# A nanobody at the helix and strand edge of an HMA domain

A glutamine on a target helix stood at the heart of this site, within reach of two of the binder's loops. The target was an HMA domain-containing protein from Pseudomonadota, possibly just one domain of it, and the binder was a nanobody of 121 residues.

Target sequence: MHRQLFKISGLNDAQCVRALANAIQDLPSVTHIDISAGNSEVDVEHGNFVSPEEILQAIVDAGFEAEYTAH

Starting nanobody: QVQLVESGGALVQPGGSLRLSCAASGFTAFVRGNRWYRQAPGKEREWVAGIKTSKGSTSYEDSVKGRFTISRDDARNTVYLQMNSLKPEDTAVYYCAKLVAGTPARFDSYWGQGTQVTVSS

Predicted complex (target, then binder):
Amino acid sequence: MHRQLFKISGLNDAQCVRALANAIQDLPSVTHIDISAGNSEVDVEHGNFVSPEEILQAIVDAGFEAEYTAH
Amino acid sequence: QVQLVESGGALVQPGGSLRLSCAASGFTAFVRGNRWYRQAPGKEREWVAGIKTSKGSTSYEDSVKGRFTISRDDARNTVYLQMNSLKPEDTAVYYCAKLVAGTPARFDSYWGQGTQVTVSS
Repeated sequence: MHRQLFKISGLNDAQCVRALANAIQDLPSVTHIDISAGNSEVDVEHGNFVSPEEILQAIVDAGFEAEYTAH
Repeated sequence: QVQLVESGGALVQPGGSLRLSCAASGFTAFVRGNRWYRQAPGKEREWVAGIKTSKGSTSYEDSVKGRFTISRDDARNTVYLQMNSLKPEDTAVYYCAKLVAGTPARFDSYWGQGTQVTVSS
């Protein structure tokens, strides 16, 4: 299992948090999601079937600006 | 106490079919998705299929697409995996899992104990 932290713009209210969660929970092999609106972050645990780039694309497609640091 | 119990694993010949079941108890309205994983000997546990609780949309790993079908029976709180055209490479312990929202911002997975599927001549 891999964990990836994303920095997120646009987490303004509970509706935005729900939209972000809905976008990520649909991805294959996602096993943990932790959204912190206060820190403008989301932490995602996932398996090998989905990549950080695919997670980022899902976040962007849901209407958020996001980035992550590759390691 | 939440509990997931898989059943239906068996020894079958190549080309055969099995239906796995995952019975759940103690879970409430916060389940967001139901999934099957498998773990072959000497390998890491890998995702196989998922069904979203609210929309019912399904997804599959490429190697099982067209052969496996995930479904659910909400009245019985049970999730199924219909496996057709089984191959020796499908041999694994199959686990069901539920993605559960502890809060709207935090989701965790709960796992069953597994059921053995063996595909061999």

All structures were predicted, and every effect on binding was computed from them rather than measured. Numbering ran sequentially along each chain, without an antibody scheme.

In the starting model, the binder's CDR3 lay along the target strand from Thr31 to Ile35. CDR1 and CDR2 approached the helix at target Gln25 and Asp26, while the framework covered nearby loops. Each design was made from the running best, initially this starting nanobody.

## CDR3 along the target strand

The first design carried p.Ala105Ser. The binder's Ala105 rested against target Ile35, and their backbones shared a hydrogen bond. Predicted binding was essentially unchanged, so alanine stayed. Serine kept both contacts, which suggested that its hydroxyl added little to an interaction made partly by the main chain.

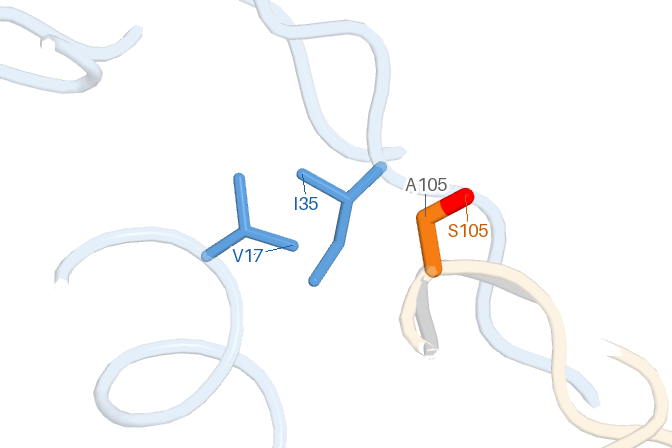
The p.Ala105Ser site beside target Val17 and Ile35, with the old side chain gray, the new one orange and target residues blue. In every panel, a dashed line is a polar contact in that particular model; the text counts only contacts that most of the models share.

Next came p.Phe107Asn. The binder's phenylalanine lay against target Ala21, Gln25 and Ile33, while its backbone hydrogen-bonded to His32 and to the backbone of Ile33. The modelled interface deteriorated sharply. The variant could not be placed reliably, but a small polar amide was probably a poor substitute for a ring spanning helix and strand.

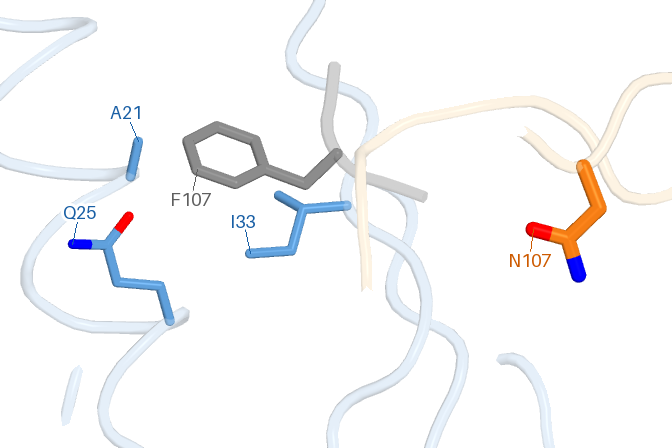
The p.Phe107Asn variant laid onto the earlier pose, with target Ala21, Gln25 and Ile33.

With p.Pro104Phe, an aromatic ring replaced a CDR3 proline that only grazed target Val17 and Ala21. This was a poorer predicted binder, with no dependable pose. Because proline restricts its own backbone, it may have mattered more for shaping the loop than for touching the target.

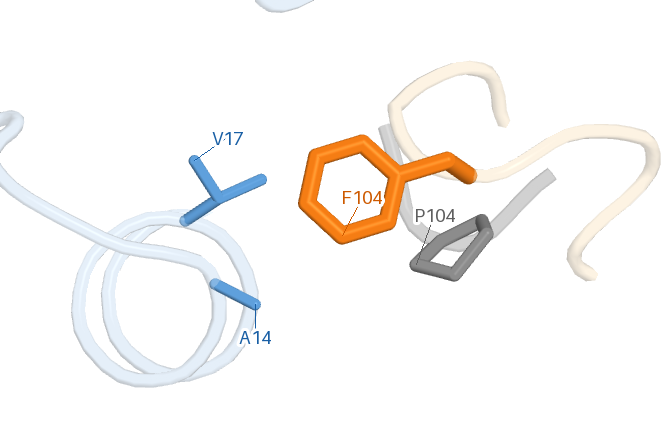
The p.Pro104Phe mutation near target Ala14 and Val17.

The same proline, at the fringe of the target helix, was given a flexible, charged replacement in p.Pro104Lys. The mutation was predicted to weaken binding, and its contacts remained uncertain. Similar results from such different side chains were consistent with the loss of proline itself being the cost.

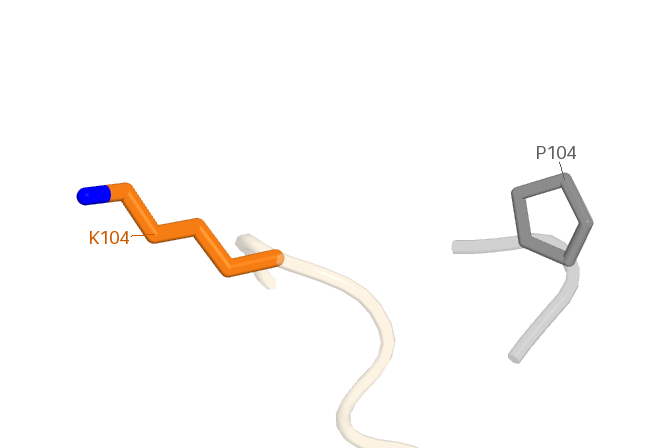
The p.Pro104Lys variant laid onto the earlier pose, with no target residue close enough to draw.

Near the base of CDR3, p.Leu99Phe changed a leucine that sat against target Gln25 and Thr31. It was computed to be unfavorable. No trustworthy arrangement emerged, although a flat, rigid ring might plausibly have fitted badly where a branched side chain had nestled.

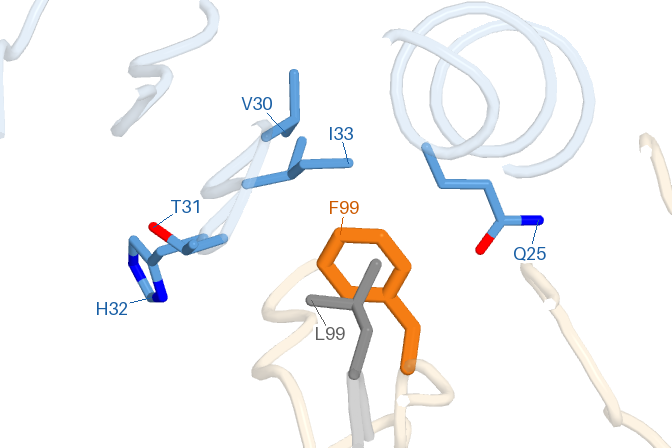
The p.Leu99Phe mutation among target Gln25, Val30, Thr31, His32 and Ile33.

Across the loop, p.Ser109Ile replaced a serine that touched target Thr31 and hydrogen-bonded to its backbone through both main chain and side chain. The result was a much poorer predicted binder, whose position was unresolved. Isoleucine lacked the hydroxyl, and its added bulk may also have crowded the paired strands.

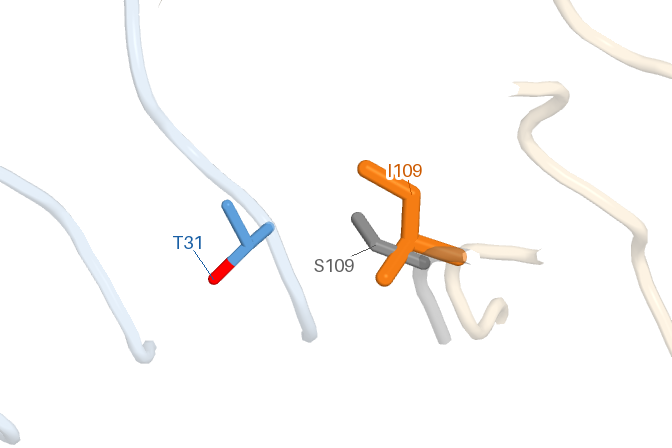
The p.Ser109Ile mutation beside target Thr31.

In p.Phe107Arg, a long, positively charged side chain took over from the ring that met target Ala21, Gln25 and Ile33. Predicted binding weakened greatly, and the model settled on no reliable complex. Arginine offered size, but partly burying its charge on this largely nonpolar patch was probably costly.

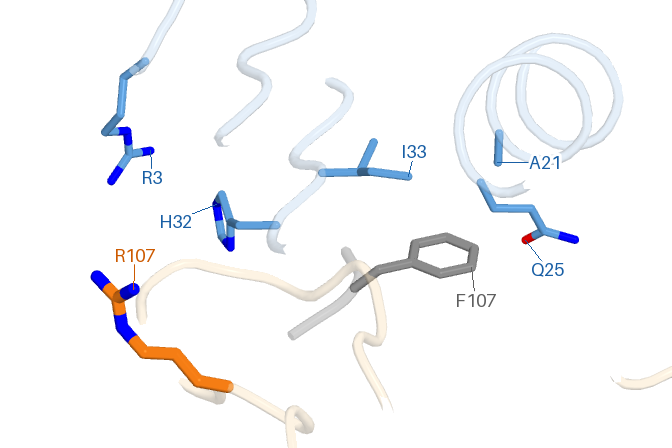
The p.Phe107Arg variant laid onto the earlier pose, with target Arg3, Ala21, Gln25, His32 and Ile33.

Another design, p.Leu99Met, exchanged the leucine between target Gln25 and Thr31 for an unbranched side chain of similar size. The modelled interface deteriorated. New contacts could not be assigned, but the result hinted that leucine's shape mattered as well as its hydrophobicity.

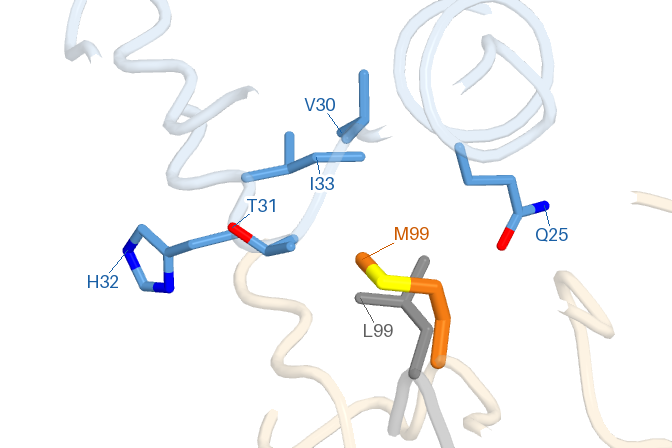
The p.Leu99Met mutation with target Gln25 and the stretch from Val30 to Ile33.

Then p.Leu99Trp put the largest side chain in place of that leucine, again facing target Gln25 and Thr31. This was computed to be strongly unfavorable. The pose was uncertain, so crowding remained an inference, though it fitted the greater penalty for tryptophan than for phenylalanine.

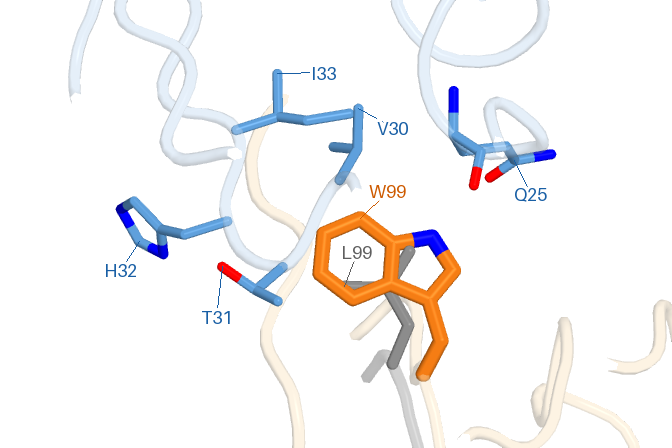
The p.Leu99Trp mutation among target Gln25, Val30, Thr31, His32 and Ile33.

Two mutations arrived together in p.Pro104Gly and p.Phe107Met. The proline had skimmed target Val17 and Ala21, and the phenylalanine had covered Ala21, Gln25 and Ile33. The pair was predicted to weaken binding severely, leaving no credible placement. A looser loop and the missing ring could both have contributed, and their effects could not be separated. The starting nanobody remained the running best.

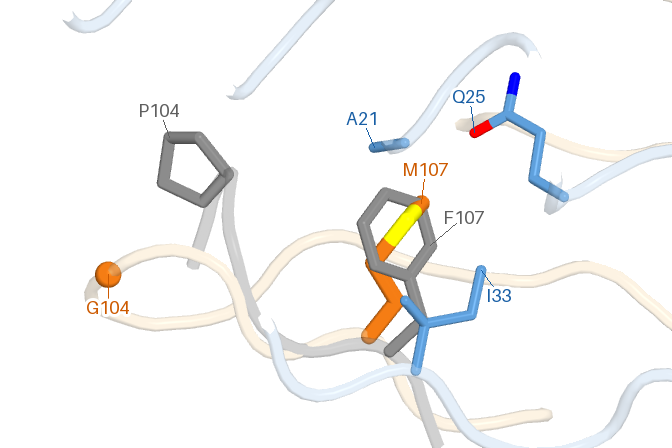
The p.Pro104Gly and p.Phe107Met mutations with target Ala21, Gln25 and Ile33.

## The helix end and the surrounding binder loops

In CDR1, p.Gly33His added a side chain where the binder's glycine had made no consistent contact with the target. The modelled interface improved greatly, and this design became the running best. The histidine lay against target Gln25 and Asp26, forming hydrogen bonds to the backbone of Gln25 and to Asp26. It probably filled unused space at the end of the helix, where an imidazole ring could supply both a packing surface and polar partners for exposed oxygens.

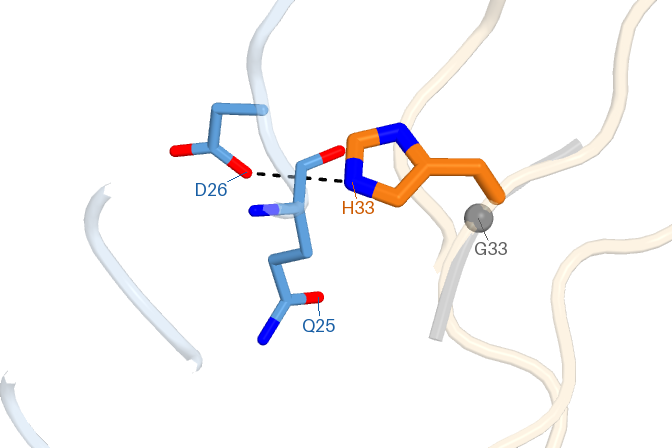
The p.Gly33His mutation beside target Gln25 and Asp26.

On that background, p.Phe30Asn changed another CDR1 residue with no lasting target contact. It yielded a better predicted binder and was carried forward. Asparagine made no steady contact either, so the interface did not explain the gain. An effect on the conformation of CDR1 was one possibility.

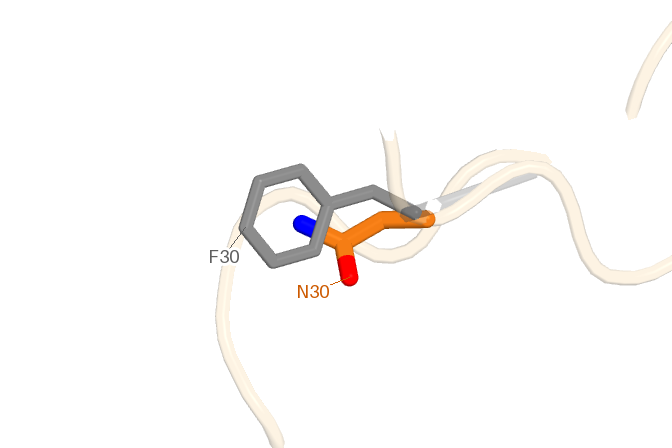
The p.Phe30Asn mutation, with no target residue near enough to draw.

The following design combined p.Lys55Asp in CDR2 with p.Gly102Ile in CDR3. Neither original residue had engaged the target consistently. Together they were predicted to strengthen binding, and both joined the running best. The replacements also lacked steady contacts. Elsewhere, binder His33 lost a hydrogen bond to the side chain of target Gln25, and binder Glu46 lost contact with target Phe49. The contacts therefore left the improvement unexplained, and neither mutation could take the credit alone.

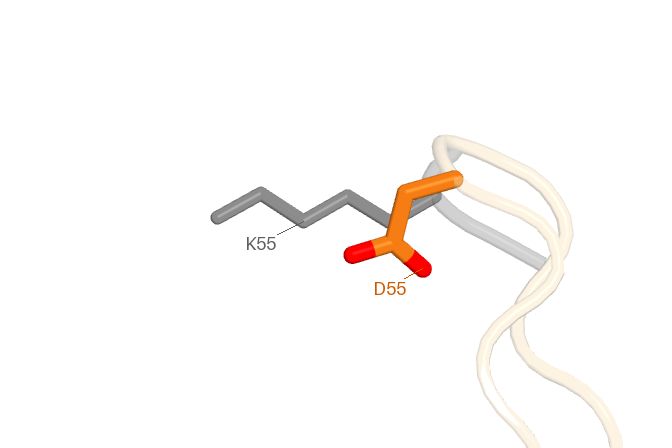
The p.Lys55Asp mutation, with no target residue near enough to draw.

## Contacts on the strand and the helix

Another pair, p.Thr53Val and p.Ala105Thr, altered a CDR2 threonine without a steady target partner and the CDR3 alanine beside target Ile35. The modelled interface was about as good as before, and neither was retained. Valine made no regular contact, while the new threonine preserved the packing and backbone hydrogen bond with Ile35. That pairing apparently tolerated a somewhat larger side chain.

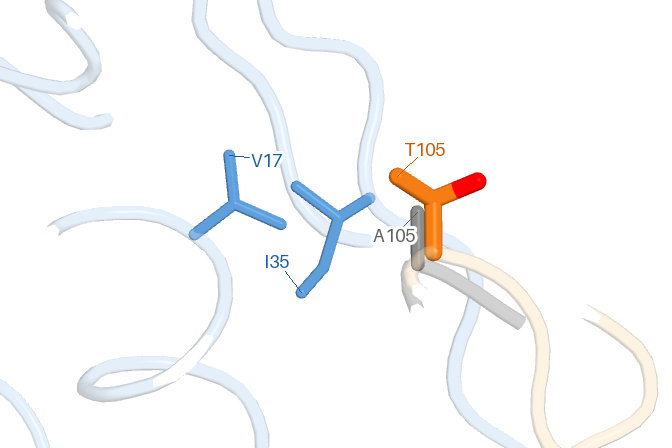
The p.Ala105Thr mutation near target Val17 and Ile35.

The mutation p.Ala105Ser then returned on the current running best, where alanine still met target Ile35. It was computed to be roughly neutral and was left behind. Serine reproduced the packing and the backbone hydrogen bond, supporting the idea that several small residues could serve here.

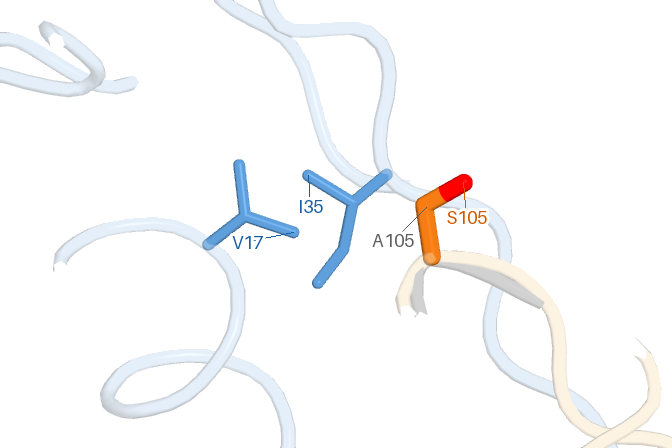
The p.Ala105Ser mutation near target Val17 and Ile35.

With p.Phe107Val, a short, branched side chain replaced the ring lying across target Ala21, Gln25 and Ile33. Predicted binding weakened. Valine kept its contact and backbone pairing with Ile33, but it no longer reached Ala21 or Gln25, and the hydrogen bond to His32 disappeared. It seemed to suit the strand while being too short to bridge to the helix.

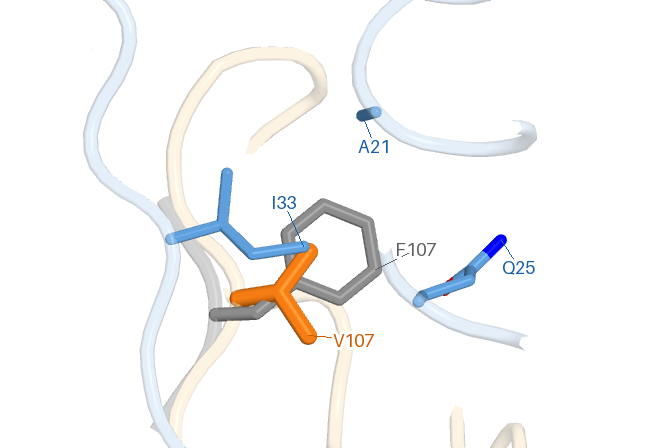
The p.Phe107Val mutation with target Ala21, Gln25 and Ile33.

In CDR2, p.Lys52Arg changed a lysine that touched target Asp26 and formed a salt bridge with it. Predicted binding hardly moved, and lysine stayed. Arginine made the same interactions, suggesting that either long, positive side chain could partner this aspartate.

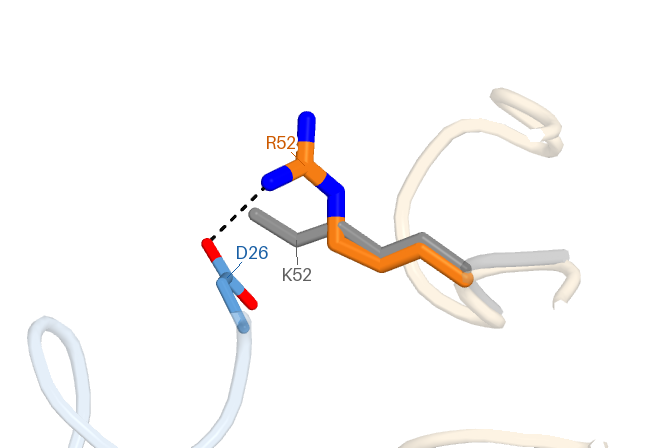
The p.Lys52Arg mutation beside target Asp26.

The design with p.Leu99Tyr placed a phenol ring where leucine had contacted target Gln25 and Thr31. It was a poorer predicted binder. Tyrosine retained both contacts and added a hydrogen bond to the backbone of Gln25, but binder His33 lost its own backbone bond and packing with that glutamine. Binder Arg32 also traded packing against Gln25 for a hydrogen bond. The larger ring apparently gained its bond at its neighbours' expense, in keeping with a space that suited leucine's shape.

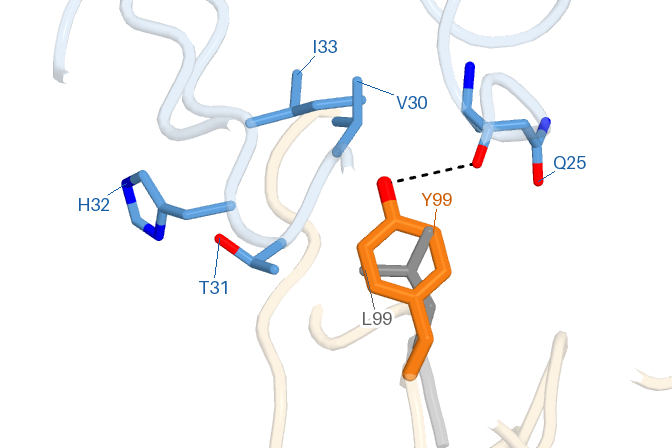
The p.Leu99Tyr mutation among target Gln25, Val30, Thr31, His32 and Ile33.

In p.Phe107Ala, the side chain that spanned target Ala21, Gln25 and Ile33 was cut back to a methyl group. The modelled interface deteriorated substantially. Alanine still touched Ile33, and its backbone kept the hydrogen bonds to His32 and Ile33, but the helix contacts were gone. Those bonds evidently could not make up for the missing nonpolar bulk.

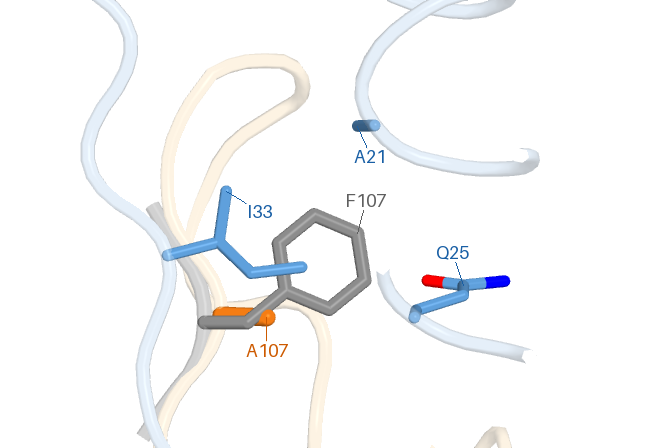
The p.Phe107Ala mutation with target Ala21, Gln25 and Ile33.

## The whole interface

The best design overall carried p.Phe30Asn, p.Gly33His, p.Lys55Asp and p.Gly102Ile. It was a far better predicted binder than the starting nanobody, and its interface was modelled with confidence.

Final nanobody: QVQLVESGGALVQPGGSLRLSCAASGFTANVRHNRWYRQAPGKEREWVAGIKTSDGSTSYEDSVKGRFTISRDDARNTVYLQMNSLKPEDTAVYYCAKLVAITPARFDSYWGQGTQVTVSS

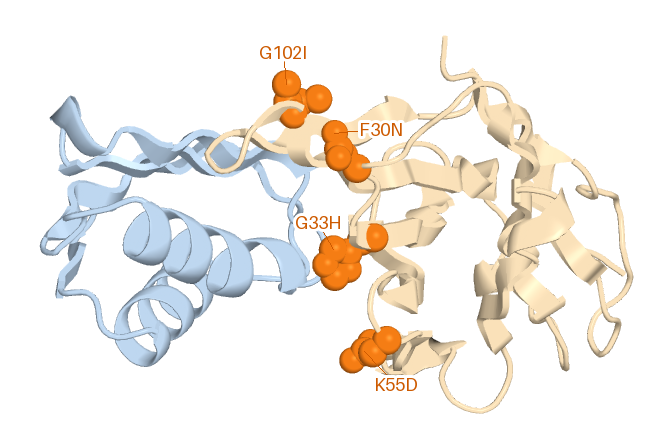
The final complex, with the target pale blue, the binder pale orange and side chains that differ from the start shown as orange spheres.

Along the target strand, the predictions favored a CDR3 that paired its backbone with Thr31, Ile33 and Ile35. Binder position 107 did best with a large nonpolar ring reaching the helix, position 99 with leucine, and position 109 with a small, hydrogen-bonding serine. Proline was preferred at 104, perhaps for loop shape, whereas 105 accepted alanine, serine or, in a paired change, threonine.

At the helix end, the predictions favored histidine at binder position 33, facing target Gln25 and Asp26, with either lysine or arginine at 52. Binder Arg35 hydrogen-bonded to the target backbone at Gln25, Leu27 and Val30, and framework residues including Tyr37 and Trp47 covered the adjoining loops, though these were never varied. The changes at binder positions 30, 55 and 102 were also favored, the latter two only as a pair, without steady contacts to explain why.

The changes to avoid, according to these models, were a smaller or polar side chain at 107, aromatic bulk or methionine at 99, a bulky nonpolar residue at 109, and loss of the proline at 104.